Interviewer: How does the starting nanobody sit on its target, a DapH/DapD/GlmU-related protein from Porphyromonas?

Target: MKLLKIETEDGAVIEYRYKDVEQLKRLLPRSLRIKIGSDVELGNYVLIRENVKIGDGCIIGDDVEICSDVKIGNNVQIGAWCTIMDGVRIKDNAYLSPATDVTGE

Nanobody: QVQLVESGGSLVQPGGSLRLSCAASGRTDILRTVGWFRQAPGKEREFVAAIELRGGITNYADSAKGRFTLSRDNTKNTVYLQMNSLKPDDTAVYYCAARPHAYLSKSPELYNYWGQGTQVTVSS

Computed backbone of the complex, before any changes:
């Protein structure tokens, strides 16, 4: 079982326990507008905010934070402890080493 | 690992000012965000403000906007909260907290490291 966290605008944290990503897709409220592609691997303790798209074949490390309005392409590898800030777009096939902060600036 | 120590809490009159400090020690290189929270008796811990340590980007709760200002001194690993125009409703224990992510979270449970708190009392 892995844990996914959601932080709301008011600062509440909602936790989802899941066995695999396909189960997680069914658990997530559609109102959050989180879209996760096929063959995605998510690490433990990942945090995702609203209006996020993760393309096919991505590998997301443990303790990664993906902020609002982020679009992640296909076959992206994101190392553990990365922070992907609001509005960031990550191109297909990108690799982010652990503990990288990606900003929209 | 990481230790945070707050200082500067005091008794002040309404309309007064205080500057709180949050000094970090230990493995400070992993820290990306420092936040301030406060807790009055019988209430839940409330977000006040947060600052991202590399770029200096800040986020303030509505109750703090226009009255409180965050700043940092990276050479001393210290964050300051300047509190002006203090009101009785600002009376609380103020806590600094830190996290290894750049996002300025308002949620206390997303902060990994906490100080012991400093009391601010605003009364005549």
């Amino acid at each position: 079982m892995k844990l996914l966290k959601i932080e709301t605008e008011d600062g509440a944290v909602i936790e989802y326990r899941y066995k695999d990503v396909e189960q997680l897709k069914r658990l997530l409220p559609r109102s959050l507008r989180i879209k996760i592609g096929s063959d995605v691997e998510l690490g433990n303790y990942v945090l995702i905010r609203e209006n996020v798209k993760i393309g096919d074949g991505c590998i997301i490390g443990d303790d990664v934070e993906i902020c609002s309005d982020v679009k992640i392409g296909n076959n992206v590898q994101i190392g553990a402890w990365c922070t992907i800030m609001d509005g960031v777009r990550i191109k297909d096939n990108a690799y982010l080493s652990p503990a990288t902060d990606v900003t929209g600036e | 690992q990481v230790q945070l120590v707050e200082s500067g809490g005091s008794l002040v009159q309404p309309g007064g000012s205080l500057r709180l400090s949050c000094a970090a020690s230990g493995r400070t290189d992993i820290l990306r965000t420092v936040g301030w929270f406060r807790q009055a008796p019988g209430k839940e811990r409330e977000f006040v403000a947060a600052i991202e340590l590399r770029g200096g980007i800040t986020n303030y709760a509505d109750s703090a906007k226009g009255r409180f200002t965050l700043s940092r001194d990276n050479t001393k690993n210290t964050v300051y909260l300047q509190m002006n125009s203090l009101k009785p409703d600002d009376t609380a224990v103020y806590y600094c907290a830190a996290r290894p992510h750049a996002y300025l979270s308002k949620s206390p449970e997303l902060y990994n490291y906490w100080g012991q708190g400093t009391q601010v009392t605003v009364s005549s």

Designer: Mostly through CDR3. Its Arg99 forms a salt bridge with target Glu65, Pro100 and His101 lie against target Trp81, and Leu110 covers target Val13 and Leu47. In CDR1, Arg32 pairs with target Asp101. Numbering is sequential along each chain, without an antibody scheme.

All structures and binding effects here are computed, not measured. Each variant is compared with the reference, the best design so far, which changes only when beaten.

Interviewer: In which direction do S107H and E109I push binding?

Designer: Downward, by prediction. In the reference, Ser107 hydrogen-bonds to the target's Gly11 backbone, and Glu109 touches target Val13 near Glu15. Isoleucine should ease that charge repulsion, but the variant has no reliable placement to explain the loss.

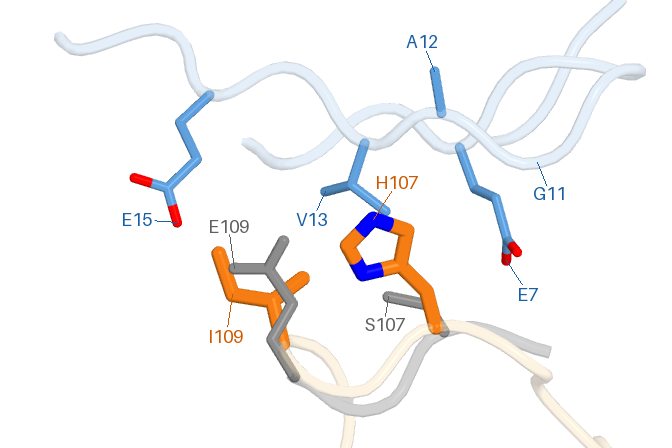
S107H and E109I near target Gly11, Val13 and Glu15, with old side chains gray, new ones orange and target residues blue. The close-ups each come from a single predicted structure, whose polar contacts are dashed; the description keeps to bonds found in a majority of the models.

Interviewer: Does binding get worse or better with H101Y and E109R?

Designer: Far worse, the predictions say. His101 fits against target Glu65 and Trp81, hydrogen-bonding to Thr83 and the Asp63 backbone. Tyrosine may be too bulky there, though the new contacts are uncertain.

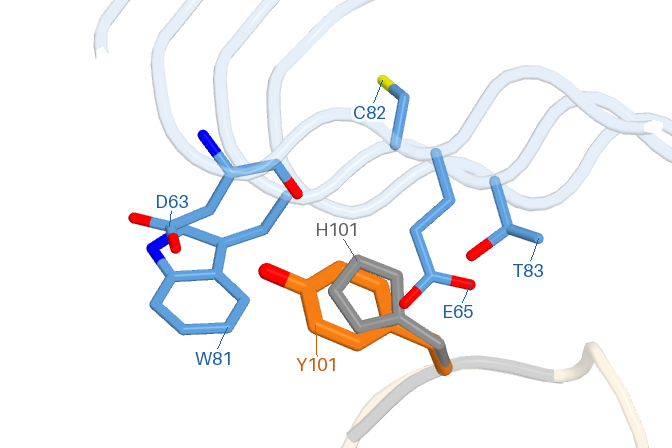
H101Y overlaid on the reference pose, near target Asp63, Glu65 and Trp81.

Interviewer: How would S107D and E109D change the interaction?

Designer: They are expected to weaken it greatly, leaving no dependable pose. Both sit by the target's Gly11 and Val13, where added negative charge may be repelled by Glu7 and Glu15.

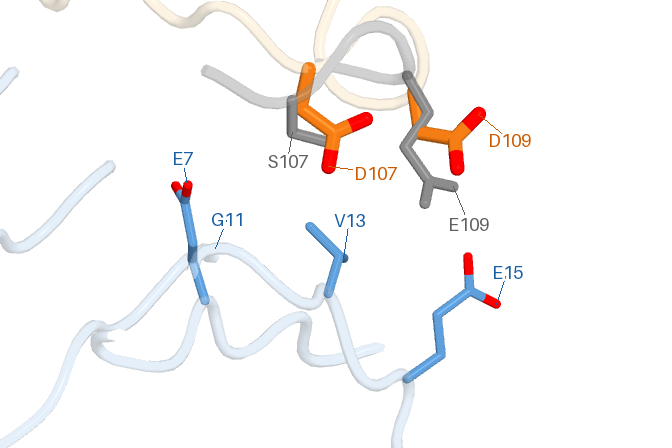
S107D and E109D near target Glu7, Gly11, Val13 and Glu15.

Interviewer: What is the net effect of H101R and S107R?

Designer: A large predicted loss, with no settled placement. Positive charge might seem suited to this acidic surface, but both original residues touch target backbone, where arginine could be hard to accommodate.

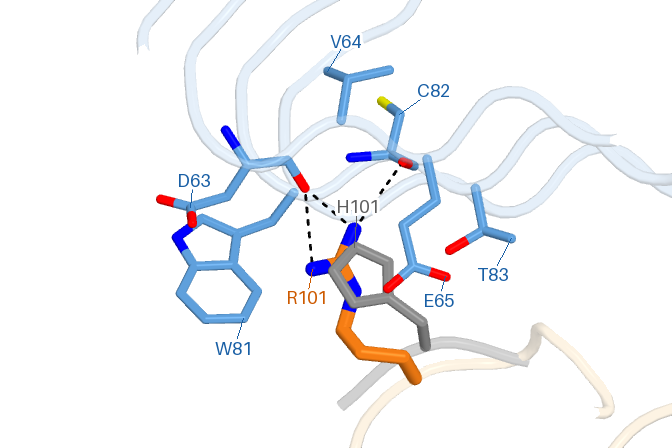
H101R near target Asp63, Glu65 and Trp81.

Interviewer: Which way do T33S and Y103N move binding?

Designer: Upward, by prediction, and both enter the reference. Tyr103 rests on target Arg49, Cys67 and Met85; asparagine keeps the Cys67 contact and hydrogen-bonds to Glu7, Arg49 and Glu65. Its amide, both donor and acceptor, plausibly suits these mixed charges. Binder position 33 makes no lasting contact either way, though it could contribute indirectly.

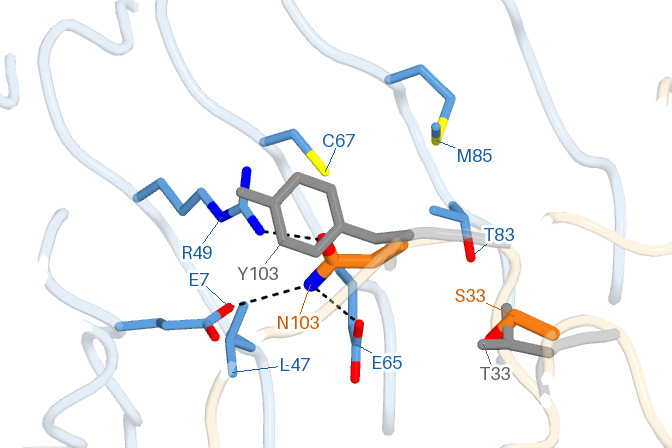
Y103N and T33S, with target Glu7, Arg49, Glu65 and Cys67.

Interviewer: Is binding worse or better with S107I and L110S?

Designer: Much worse, as modelled, and the pose is unresolved. Ser107 now bonds to target Glu7 and Gly11, a spot isoleucine may crowd. Serine at 110 probably gives up leucine's hydrophobic cover of target Val13 and Leu47.

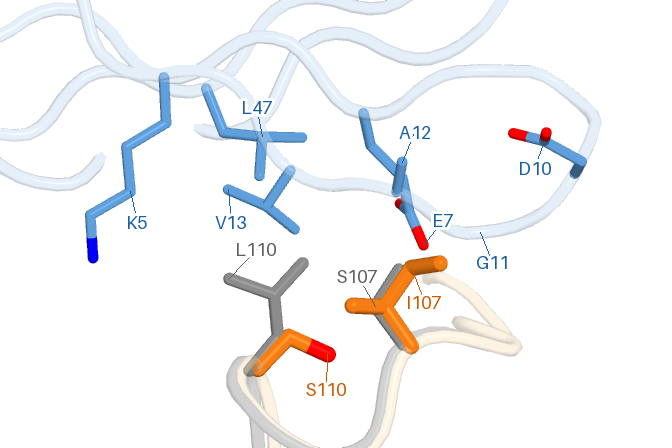
S107I and L110S overlaid on the reference pose, near target Gly11, Val13 and Leu47.

Interviewer: What would P100A and S107R do to the interaction?

Designer: Weaken it sharply, according to the prediction, which finds no convincing arrangement. Alanine removes the ring lying on target Trp81 and may loosen the loop, while arginine may not fit beside target Gly11.

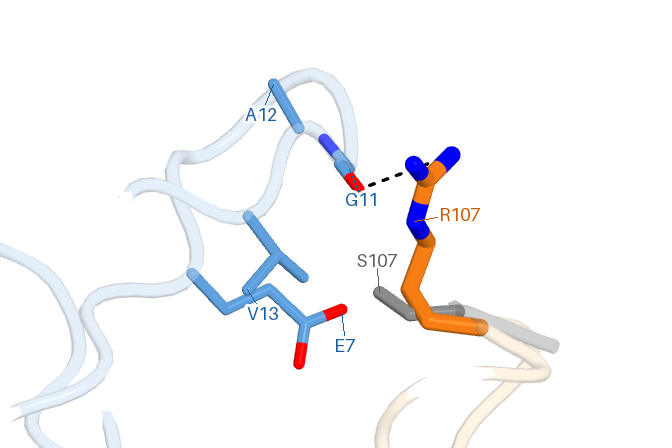
S107R near target Glu7, Gly11 and Val13.

Interviewer: What is the net result of H101V and L110R?

Designer: A heavy computed loss, without a trustworthy pose. Valine cannot reproduce histidine's side-chain hydrogen bonds, and arginine brings charge to target Val13 and Leu47. Either could be responsible.

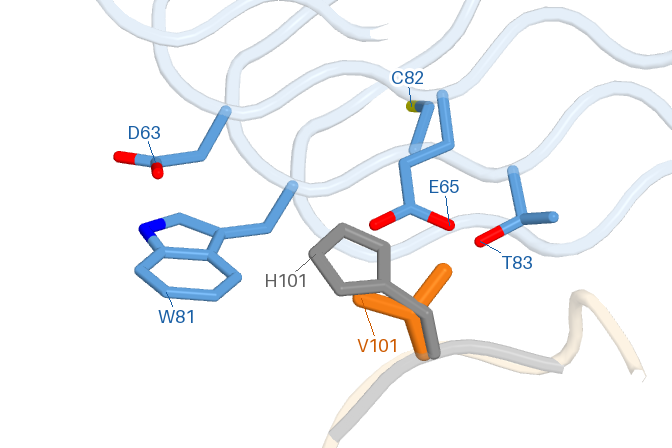
H101V overlaid on the reference pose, near target Asp63, Trp81 and Thr83.

Interviewer: In which direction do L104P and S105T push binding?

Designer: Upward, as predicted by the modelling, so both carry forward. Leu104 only grazes target Arg49, whereas proline rests on Met85 and may stiffen the loop. Threonine keeps serine's hydrogen bond to target Glu7. Binder Ile57 also reaches target Met85 and Thr103, and binder Lys106 bonds to the Glu9 backbone, although Leu110 loses touch with Glu7. The credit belongs to the pair.

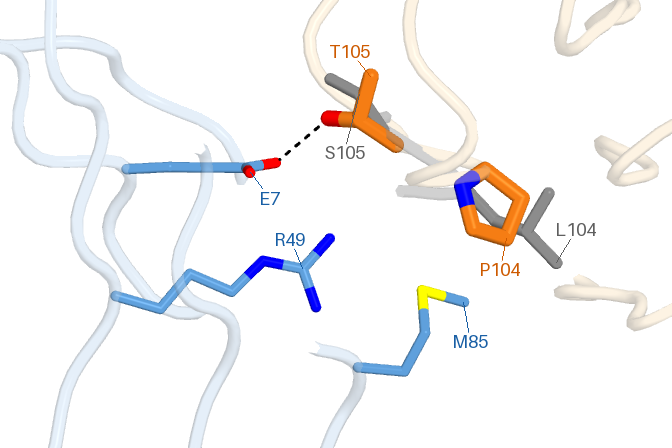
S105T and L104P near target Glu7, Arg49 and Met85.

Interviewer: Do R32Y and L110Y make binding worse or better?

Designer: Far worse, by prediction, with no clear docking. Tyrosine cannot form the salt bridge that Arg32 makes with target Asp101 in the starting design, and it may fit target Val13 and Leu47 less well than leucine.

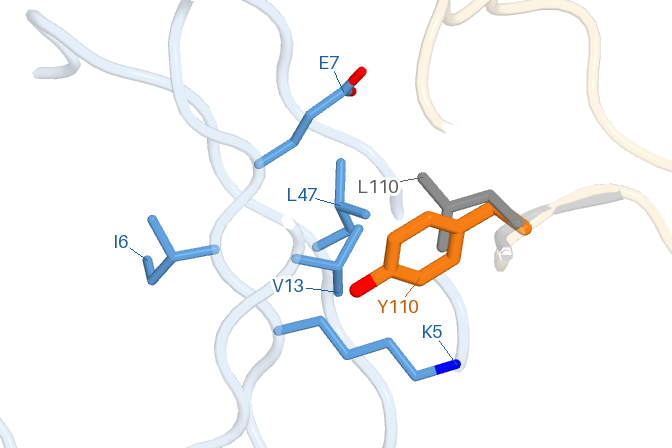
L110Y overlaid on the reference pose, near target Val13 and Leu47.

Interviewer: How would R99Y and N103S alter the interaction?

Designer: They are predicted to weaken it severely. Arg99 and Asn103 both engage target Glu65. Tyrosine lacks the charge and serine may lack the reach, though no reliable structure confirms this.

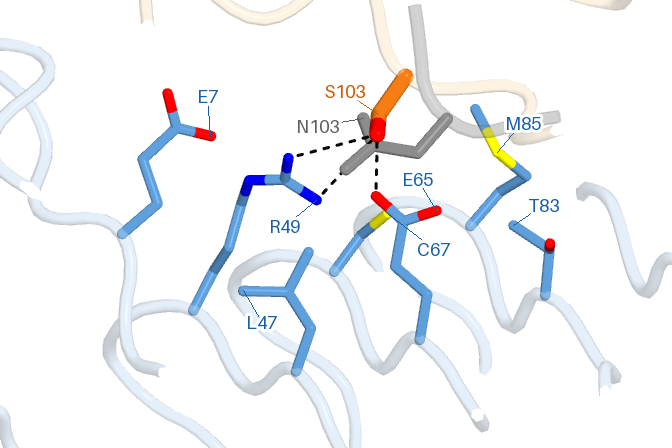
N103S near target Arg49, Glu65 and Cys67.

Interviewer: On balance, what do H101R and A102S do?

Designer: They give a predicted loss. Arginine keeps histidine's contacts, adding a salt bridge to target Glu65 and hydrogen bonds to Thr83 and the Trp81 and Cys82 backbone. Serine trades alanine's packing on target Thr83 and Asp101 for a hydrogen bond to Asp101. These contacts don't explain the decline; burying polar groups may cost more than it returns.

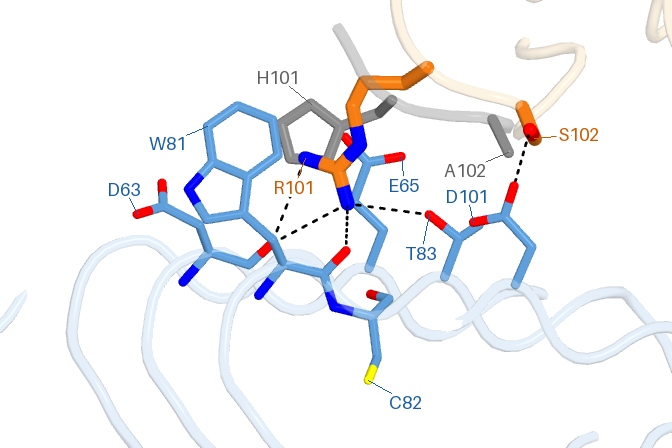
H101R and A102S near target Glu65, Trp81, Thr83 and Asp101.

Interviewer: Which way do P104L and K106A send binding?

Designer: Steeply downward, as computed. Leucine's backbone bonds to target Arg49, but proline's Met85 contact goes, as does binder Ile57's packing. Lys106 holds the target's Glu9 to Gly11 loop, while alanine merely brushes Glu7. Both losses probably matter.

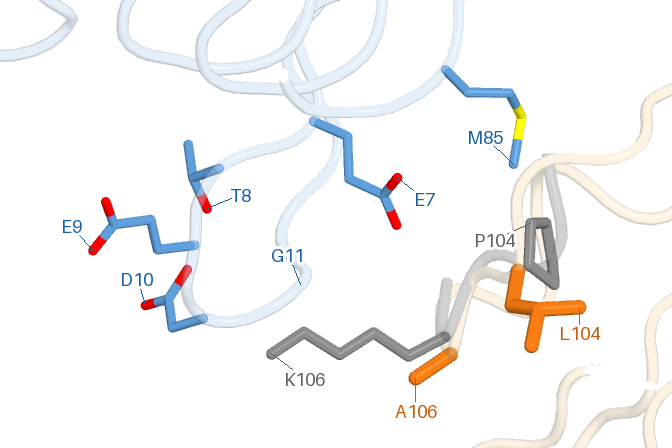
K106A and P104L near target Glu9, Asp10, Gly11 and Met85.

Interviewer: Is binding worse or better with E52M and S107A?

Designer: Better, by prediction, and both join the reference. In CDR2, Glu52 sits near the like-charged target Asp101; neutral methionine instead lies against Asp101 and Thr103, plausibly relieving repulsion. Ala107 stays against target Gly11 without serine's hydrogen bonds, suggesting that small size matters more there. Binder Asn103 loses its bond to target Arg49.

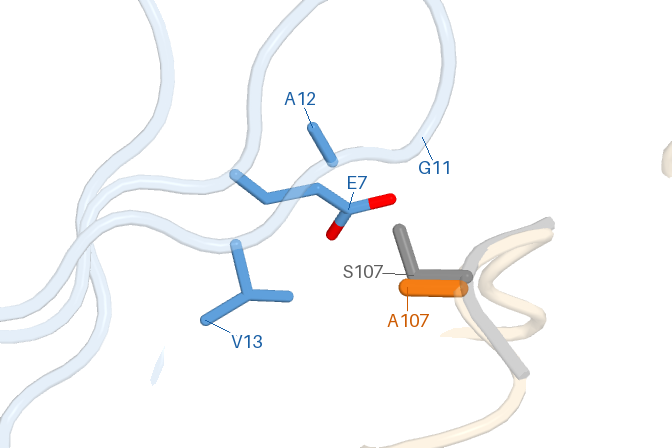
S107A near target Glu7, Gly11 and Val13.

Interviewer: How would M52N and H101R change the interaction?

Designer: They are expected to weaken it greatly. Asparagine loses methionine's hold on target Asp101 and Thr103. Arginine again adds polar bonds, but the nanobody shifts, and its Ile57, Pro100 and Pro104 leave target Thr103, Trp81 and Met85, respectively. The lost packing seems to outweigh the new bonds.

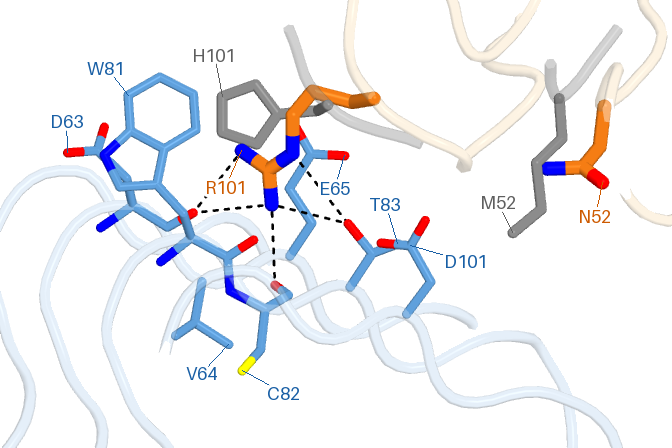
H101R and M52N near target Glu65, Trp81 and Asp101.

Interviewer: What is the net effect of N103V and T105Q?

Designer: A large predicted loss, with the placement uncertain. Asn103 bonds to target Glu7 and Glu65, which valine's side chain cannot do. Glutamine may be too long to reproduce Thr105's bond to Glu7.

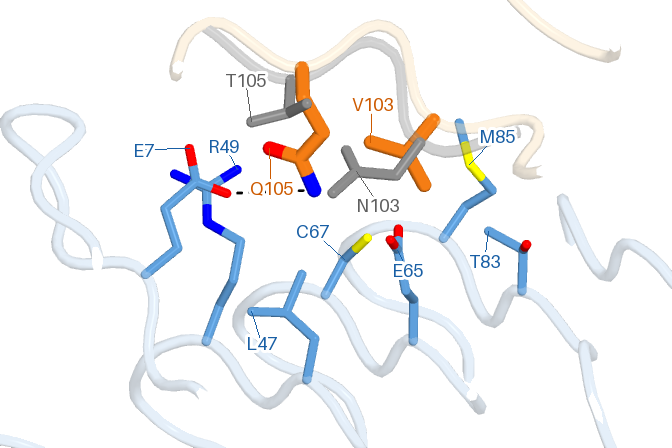
N103V and T105Q near target Glu7, Glu65 and Cys67.

Interviewer: Which design comes out best?

Designer: The one carrying T33S, E52M, Y103N, L104P, S105T and S107A. It is predicted to bind far better than the start, with a confidently modelled interface.

Its sequence: QVQLVESGGSLVQPGGSLRLSCAASGRTDILRSVGWFRQAPGKEREFVAAIMLRGGITNYADSAKGRFTLSRDNTKNTVYLQMNSLKPDDTAVYYCAARPHANPTKAPELYNYWGQGTQVTVSS

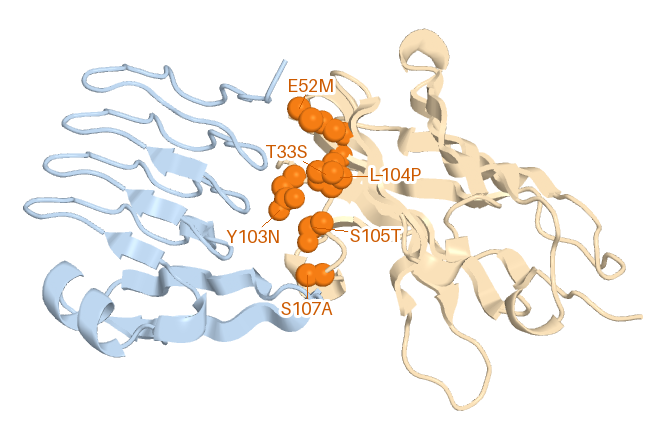
The final complex, with the target pale blue, the binder pale orange and side chains that differ from the start as orange spheres.

Interviewer: What does this target want from a binder?

Designer: The predictions favor a CDR3 with well-fitted polar groups: Arg99 and His101 at target Glu65, Asn103 spanning target Glu65 and Glu7, a small hydroxyl side chain at 105 for Glu7, and Lys106 along the target's Glu9 loop.

Around these they favor nonpolar packing: prolines at 100 and 104 on target Trp81 and Met85, a small residue at 107 against Gly11, leucine at 110 on Val13 and Leu47, and methionine at 52 beside Asp101.

They disfavor bulk or charge at 107, replacing His101 or Leu110, and adding arginine simply because the surface is acidic. Since the substitutions come in pairs, each single-position preference remains an inference.